# Designing a minibinder against a DUF1330 domain-containing protein

The target is a DUF1330 domain-containing protein. Its binding site combines a methionine-rich patch with a neighbouring region of loop backbone and charged side chains. The binder has 80 residues and three helices. All structures and outcomes described here are computed predictions, and none has been measured.

Target sequence: MSTFAVAHLHEVKMGMEIVEYLKRIDATLAPYGGHFVLHGGRYELLEGDWRGDLVAIEFPNRDLARAWYRSDAYQTILPLRTENSIGDVILIDAVPASHIATDVLCG

Starting binder: QSAFERLEELLEEILGRIFKALMRGEPFSPEAKETLLRMLEEAERMLREFVRRYPGTEEARYLTEFFSIVKEAVEEVLQQ

In silico complex, binder last:
């Protein structure tokens, strides 16, 4: 069952540091089976006050996502993003294919 | 605000506009392209003055490389 690394980036200083991060991140993902499923992208505001960019990277499972985040390769480039942006990052598991909305009522 | 900071911020603003539009799949209007060109021309003038005043410095080399990256990005936009 897939795990997503989801980032909500409220502000990004678009300098050479972020450019370098973008050039290097795909190589850090490949050994762990990670790939982008959302990388900003055009969105339409339907409700509320959405600001910033949404990024989602899919991994085959939580163990691989965690290993990627803690890898030497990713940790080396991580400051290029964290020192030049404001945002939140989480790991979150996909639901199974059989999931229905009322499943959340059962805990 | 130093001359270095002013030029760096302008370059960041140009890239930020391009990145935001590309990531959101937004087309570049003729007005947006013209604005990017004017900003790039201003950045080029600021860079030439900075390099003239501070030749051979790490700051001048950094800004020159940054400008080169931004210029290539603007040129790609203009070809759309």
């Amino acid at each position: 069952m897939s795990t997503f690394a989801v980032a909500h980036l409220h502000e990004v200083k678009m300098g050479m540091e972020i450019v370098e991060y973008l050039k290097r991140i795909d190589a850090t993902l490949a050994p762990y089976g990670g790939h982008f499923v959302l990388h900003g992208g055009r969105y339409e505001l339907l409700e509320g006050d959405w600001r910033g960019d949404l990024v989602a990277i899919e991994f085959p499972n939580r163990d691989l996502a965690r290993a990627w985040y803690r890898s030497d390769a990713y940790q080396t480039i991580l400051p290029l993003r964290t020192e030049n942006s404001i945002g939140d990052v989480i790991l979150i598991d996909a639901v199974p294919a059989s999931h229905i909305a009322t499943d959340v009522l059962c805990g | 605000q130093s001359a270095f900071e002013r030029l760096e911020e302008l370059l960041e603003e140009i890239l930020g506009r391009i990145f935001k539009a590309l990531m959101r799949g937004e087309p570049f209007s003729p007005e947006a392209k013209e604005t990017l060109l004017r900003m790039l021309e201003e950045a080029e003038r600021m860079l030439r003055e900075f390099v003239r005043r501070y030749p051979g410095t790490e700051e001048a080399r950094y800004l020159t490389e940054f400008f080169s990256i931004v210029k290539e990005a603007v040129e790609e936009v203009l070809q759309q």

At the start, binder E12, L15 and F19 on helix 1 lie against target M14, and E12 forms a salt bridge with target K13. On helix 3, binder Y62, E65, F66 and I69 gather around target M16. Binder M23 meets target H39, G40 and G41, while binder R24 reaches target R42, Y43, G52 and D53.

## Trial 1: S2T/F19R/E65K

S2T/F19R/E65K ranks worse than the starting design. Beforehand, binder F19 rests on target M14, binder E65 rests on target M16, and binder S2 has no lasting contact. The variant cannot be placed on the target with confidence, so its contacts are unknown. Putting a charged arginine against a nonpolar methionine is a plausible cost, but the three substitutions cannot be judged separately. The starting design is retained.

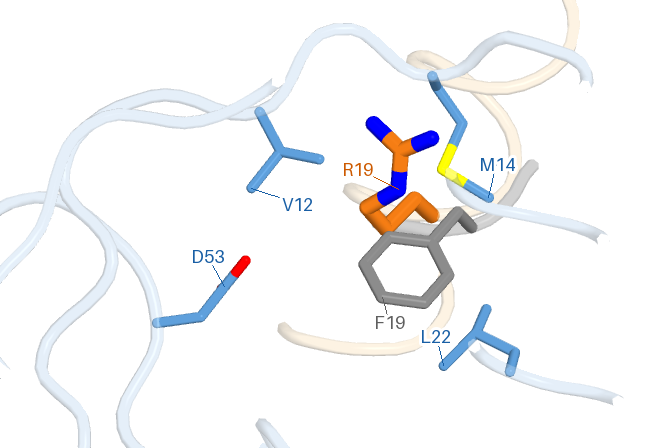
Binder F19R, with the variant laid onto the earlier pose, showing the old side chain in gray, the new one in orange and target V12, M14, L22 and D53 in blue. Throughout, dashed lines are the polar contacts of just the one model drawn; the text counts only contacts that most of the models share.

## Trial 2: M23R/R24A

With M23R/R24A, predicted binding is essentially unchanged. At the end of helix 1, binder R23 keeps methionine's contacts with target H39 and G40, trades a backbone hydrogen bond with G41 for a bond to the H39 backbone, and forms a salt bridge with D53. In the adjoining loop, binder A24 simply leans on target R42, giving up arginine's hydrogen bonds, Y43 contact and D53 salt bridge. The charge pair has moved between neighbours, so gain and loss may cancel. Neither substitution is kept.

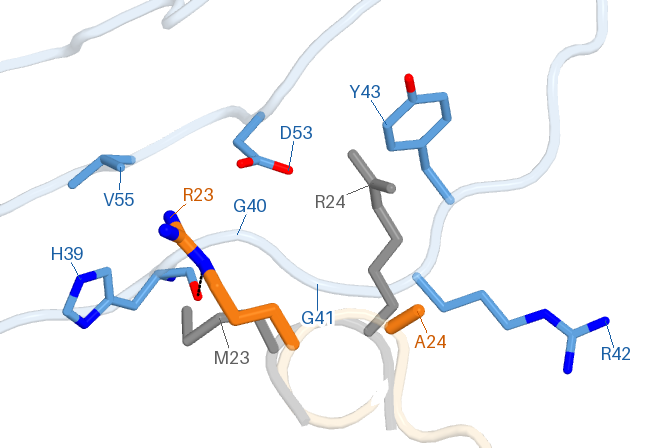
Binder M23R/R24A beside target H39 through Y43, D53 and V55.

## Trial 3: E12Q/R24A

E12Q/R24A ranks about level with the starting design. Neutral Q12 on binder helix 1 still touches target K13 and M14 but cannot form the K13 salt bridge, and binder A24 again retains only contact with target R42. Elsewhere, binder E26 gains a salt bridge with target R42, and binder L15 reaches target G15. These additions may offset the losses. The starting design stays.

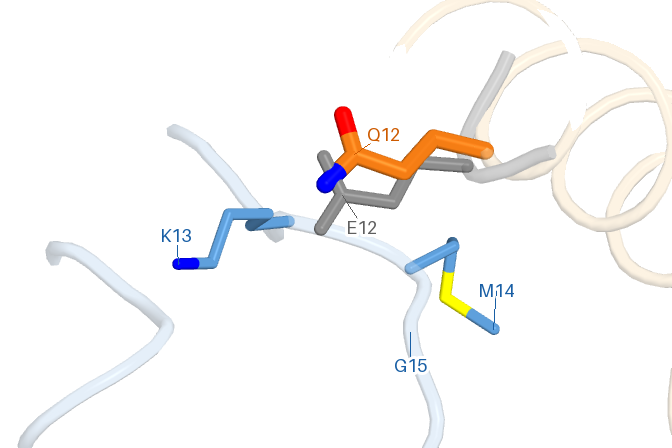
Binder E12Q with target K13, M14 and G15.

## Trial 4: L22N

L22N is expected to help. It replaces a nonpolar side chain near the end of binder helix 1 with a small amide, yet neither holds a steady contact with the target. The only contact change is that binder I69 leaves target M16, so the contacts do not explain the result. This variant becomes the best design so far.

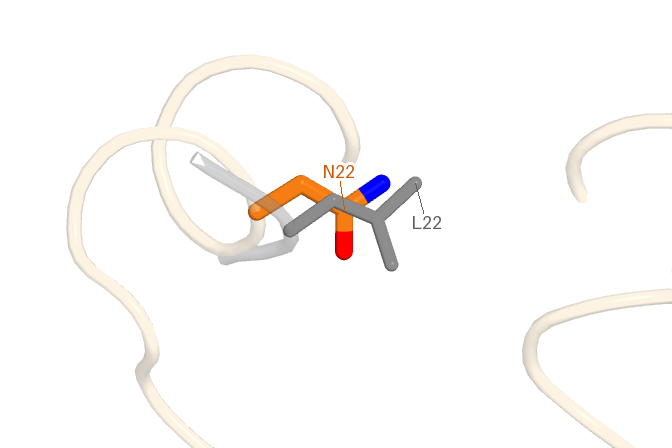
Binder L22N, with no target residue near enough to draw.

## Trial 5: F19H/G25P

Predicted binding improves with F19H/G25P. On helix 1, binder F19 lies against target V12 and M14. Histidine keeps the M14 contact and adds a hydrogen bond to target D53, and a polar ring plausibly suits this border between nonpolar and acidic surface. In the binder loop, G25 grazes target R42, while P25 grazes both R42 and Y43.

Binder M23 also shifts from target H39, G40 and G41 to Y43 and G52, making a backbone-to-backbone hydrogen bond with Y43. Proline's restricted backbone might favor this arrangement, although neither substitution is tested alone. Both are carried forward.

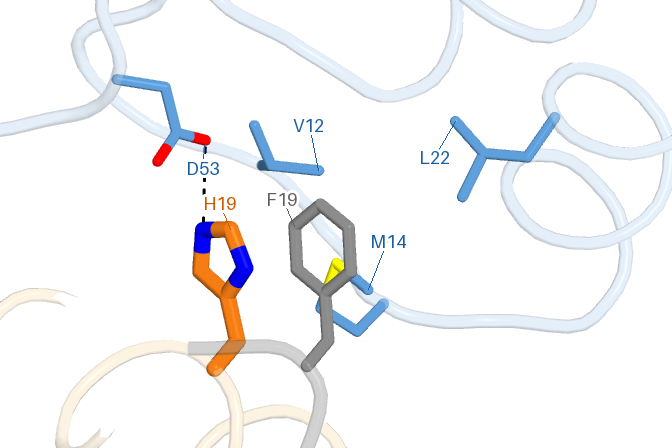
Binder F19H among target V12, M14, L22 and D53.

## Trial 6: Q79A

Q79A is expected neither to help nor to hurt. The position lies at the end of binder helix 3, where neither glutamine nor alanine engages the target, which fits the lack of effect. The substitution is not adopted.

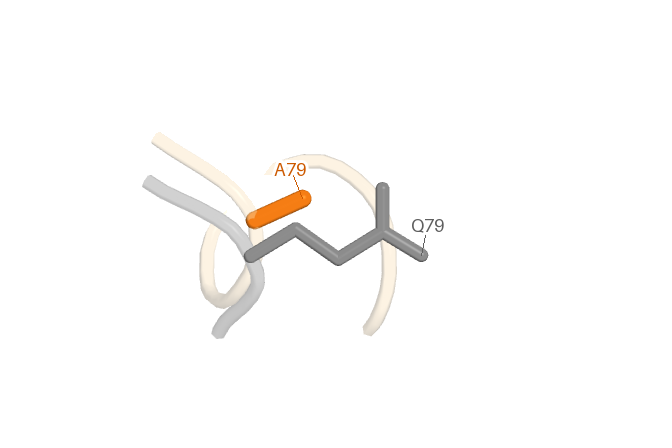
Binder Q79A, with no target residue within drawing range.

## Trial 7: E26T/Y62E

E26T/Y62E is predicted to stabilize the complex. In the binder loop, E26 has a backbone hydrogen bond to target R42, whereas T26 only brushes it. On helix 3, binder E62 makes much lighter contact with target M16 than the tyrosine does.

The surroundings rearrange too. Binder F4 and E8 now meet target M16 as binder E65 and I69 lose it. E65 gains a salt bridge with target K23, and binder E12 stops resting on target K13. The benefit may come from this repacking, since the substituted residues themselves lose contact. Both substitutions join the best design so far.

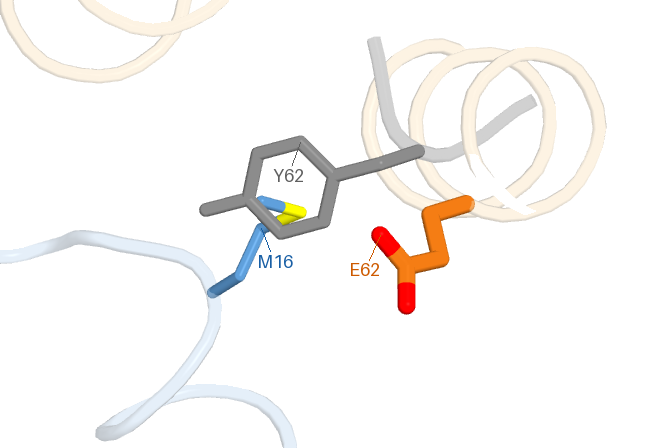
Binder Y62E next to target M16.

## Trial 8: M23R/I69S

M23R/I69S ranks better than the best design so far. Binder R23 preserves the backbone hydrogen bond with target Y43 and the contacts with Y43 and G52, while turning a plain contact with D53 into a salt bridge. On helix 3, binder I69 touches target V19, and the smaller, polar S69 instead hydrogen-bonds to target K23.

Either polar interaction could contribute. M23R brings no net gain in trial 2, but there it accompanies the loss of binder R24 and faces a different stretch of target backbone. This time both substitutions are kept.

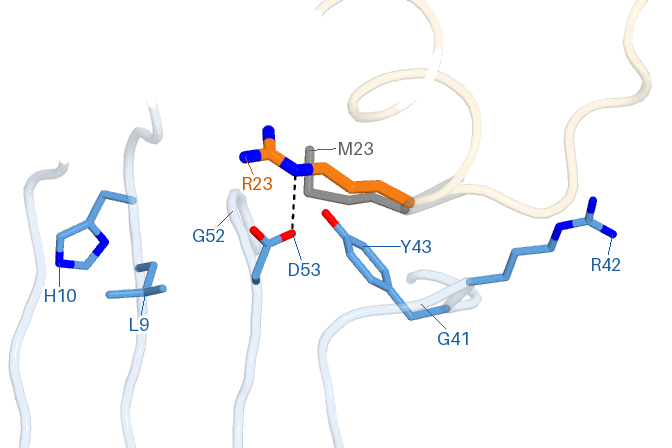
Binder M23R with nearby target residues including R42, Y43, G52 and D53.

## Trial 9: R24V/F66Y

R24V/F66Y is expected to hurt. By now binder R24 only skims target R42 and Y43, and V24 makes a backbone hydrogen bond to R42. On helix 3, binder Y66 keeps phenylalanine's contacts with target G15, M16 and V19 and adds a hydrogen bond to the M14 backbone. Binder E12 moves from target G15 to K13, away from the like charge of target E17.

These mostly favorable-looking contacts do not account for the outcome. Partly burying a hydroxyl, or placing a branched valine in the loop, might carry a cost. The pair is dropped.

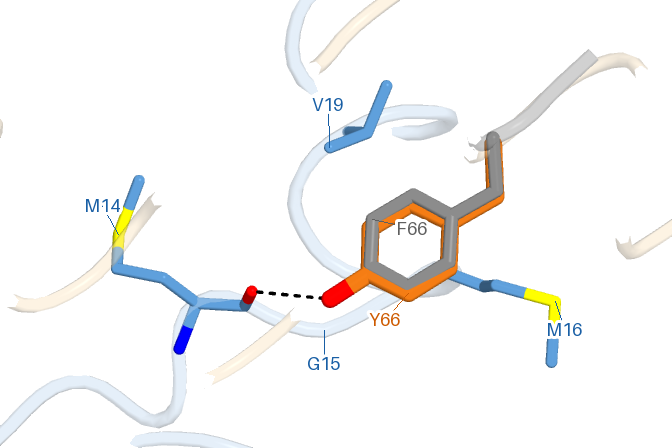
Binder F66Y with target M14, G15, M16 and V19.

## Trial 10: E65D

E65D leaves predicted binding about the same. At this stage binder E65 on helix 3 only just reaches target K23, and the shorter aspartate has no persistent contact. So marginal an interaction apparently contributes little. E65 remains.

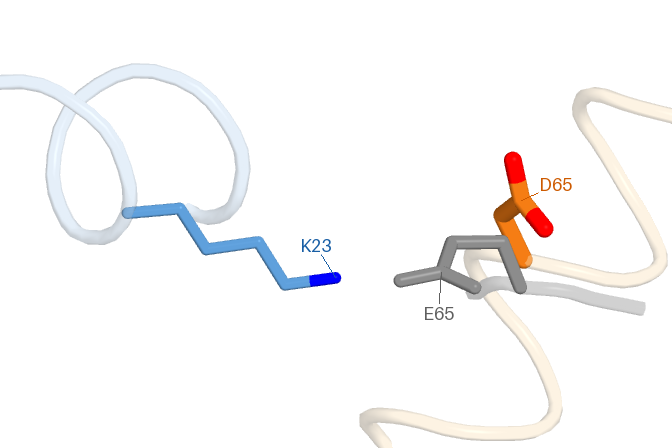
Binder E65D near target K23.

## Trial 11: F4Y/P27L/F28P

With F4Y/P27L/F28P, predicted binding is improved. On helix 1, binder Y4 touches target M16 more lightly than F4 does. In the loop, position 27 goes from no steady contact to grazing target R42, while position 28 stays off the target. Binder A21 gains a backbone hydrogen bond to target R42, and binder E62 settles against target M16. Moving the proline may reshape the loop to suit R42, but no single substitution can be credited. All three go forward.

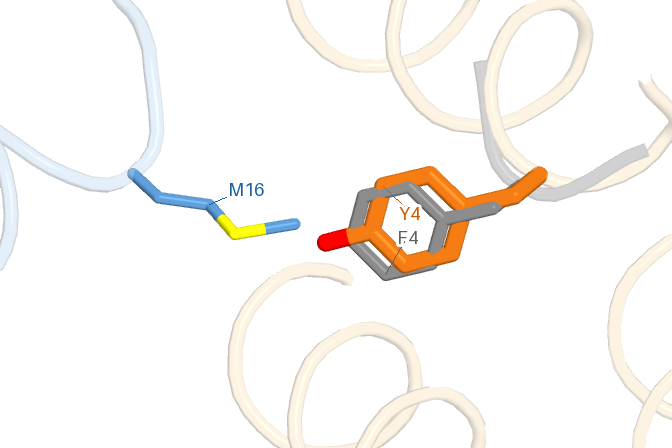
Binder F4Y beside target M16.

## Trial 12: R23M/E62Y

R23M/E62Y ranks far worse than the best design so far. Both substitutions restore starting residues. Binder M23 keeps the backbone hydrogen bond with target Y43 and the contacts with Y43 and G52, but loses the D53 salt bridge. Binder Y62 lies against target M16, as E62 does. The missing charge pair is the most visible explanation and agrees with trial 8, although trial 7 suggests that tyrosine could share the blame. R23 and E62 stay.

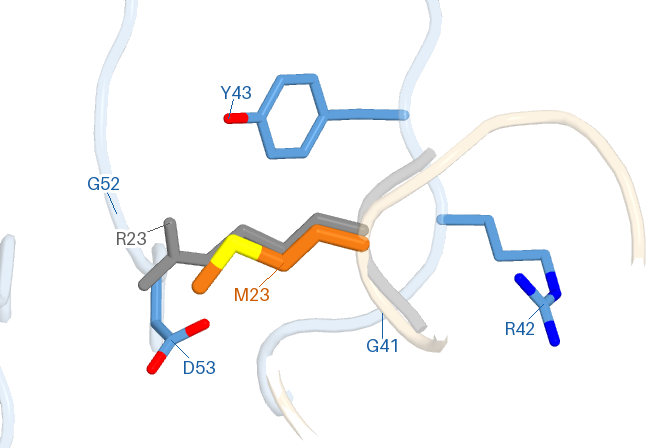
Binder R23M with target G41, R42, Y43, G52 and D53.

## Trial 13: T35R/L78K

T35R/L78K makes little difference to the ranking. It adds positive charges to binder helices 2 and 3, at positions with no steady target contact before or after, so they presumably have no partner to act on. Neither is retained.

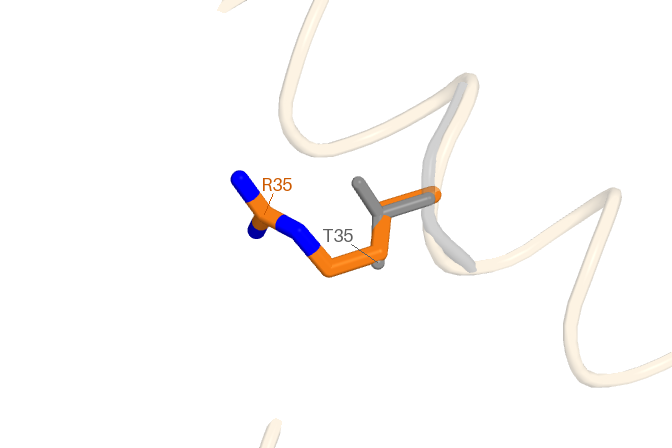
Binder T35R, with no target residue close enough to show.

## Trial 14: T26E/P30E/E76K

Predicted binding is about unchanged by T26E/P30E/E76K. Binder loop position 26 makes a backbone hydrogen bond to target R42 as either threonine or glutamate, suggesting that its side chain matters little here. Binder positions 30 and 76, on helices 2 and 3, remain outside the interface. Binder L63 gains contact with target M16 without evident benefit. The variant is set aside.

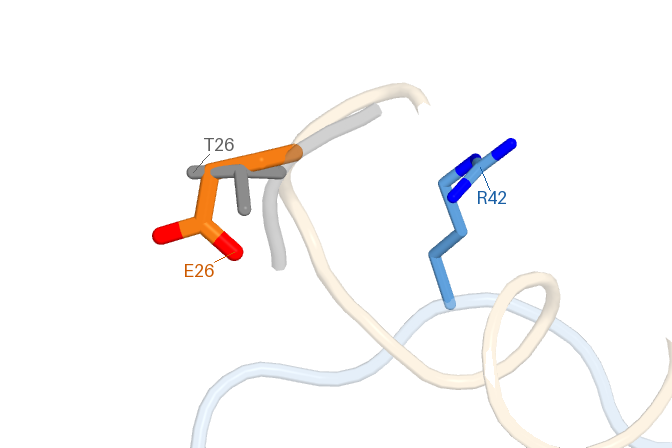
Binder T26E next to target R42.

## Trial 15: A32E/T35E

A32E/T35E ranks roughly even with the best design so far. Neither position on binder helix 2 engages the target, with or without the acidic side chains. Together with trial 13, this suggests that position 35 tolerates either charge. The substitutions are not kept.

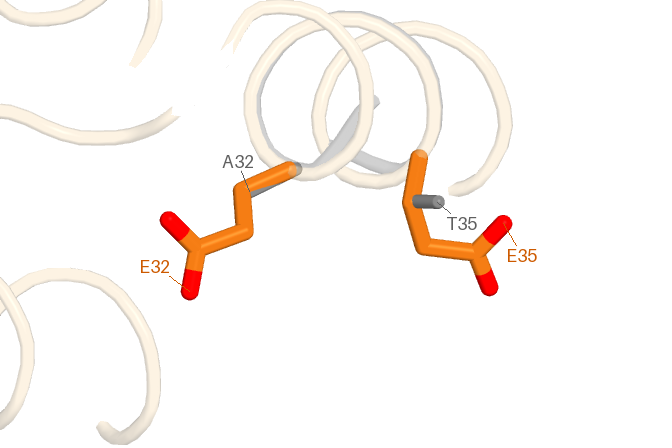
Binder A32E/T35E, with no target residue near enough to appear.

## Trial 16: P25A/L37A

P25A/L37A is predicted to destabilize the complex. Binder A25 brushes target R42 and Y43 just as P25 does, and position 37 on binder helix 2 has no steady target contact in either form. The contacts offer no explanation. Losing proline may loosen the loop, or shortening leucine may weaken the binder's own packing. Both substitutions are discarded.

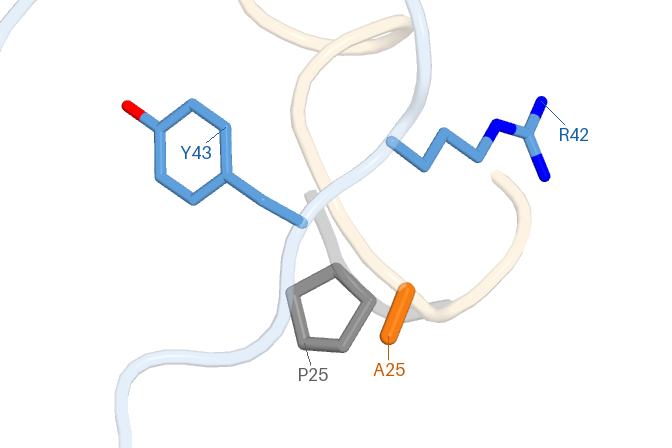
Binder P25A beside target R42 and Y43.

## The final design

The best design overall comes from trial 11 and ranks far better than the start, with a confidently predicted interface. It carries F4Y/F19H/L22N/M23R/G25P/E26T/P27L/F28P/Y62E/I69S.

Final binder: QSAYERLEELLEEILGRIHKANRRPTLPSPEAKETLLRMLEEAERMLREFVRRYPGTEEARELTEFFSSVKEAVEEVLQQ

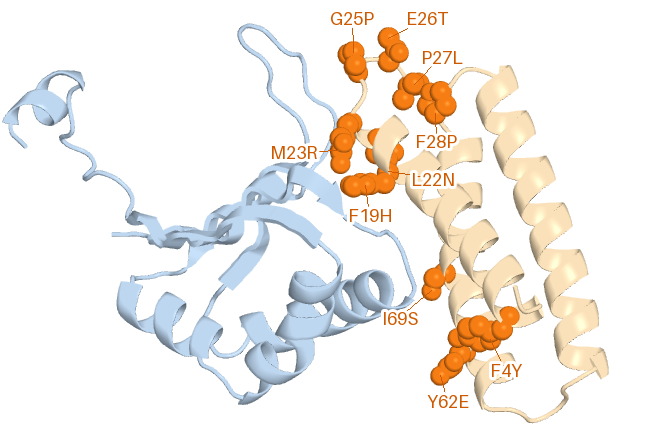
The whole final complex, with the target in pale blue, the binder in pale orange and the side chains that differ from the start as orange spheres.

## What this target wants from a binder

The predictions favor polar partners for target D53: arginine at binder position 23 for a salt bridge, and histidine at 19 for a hydrogen bond. Target R42 and Y43 are engaged largely through backbone hydrogen bonds, with binder R23 pairing with Y43 and binder A21, N22, R24 and T26 with R42. Loop shape therefore seems important, and the favored design has asparagine at 22 and prolines at 25 and 28.

At the methionine patch, the predictions favor close cover. Binder L15 and H19 lie on target M14, binder E12 meets target G15, and the nonpolar ring of binder F66 spans target G15, M16 and V19. Binder glutamates at 8 and 62 flank M16, and a small hydroxyl side chain at 69 reaches target K23.

Above all, the predictions argue against R23M/E62Y. They also disfavor the combinations containing F19R, R24V/F66Y and P25A/L37A, although none of these substitutions is isolated. Changing charges away from the interface brings no predicted gain, and an extra hydrogen bond does not by itself guarantee better predicted binding.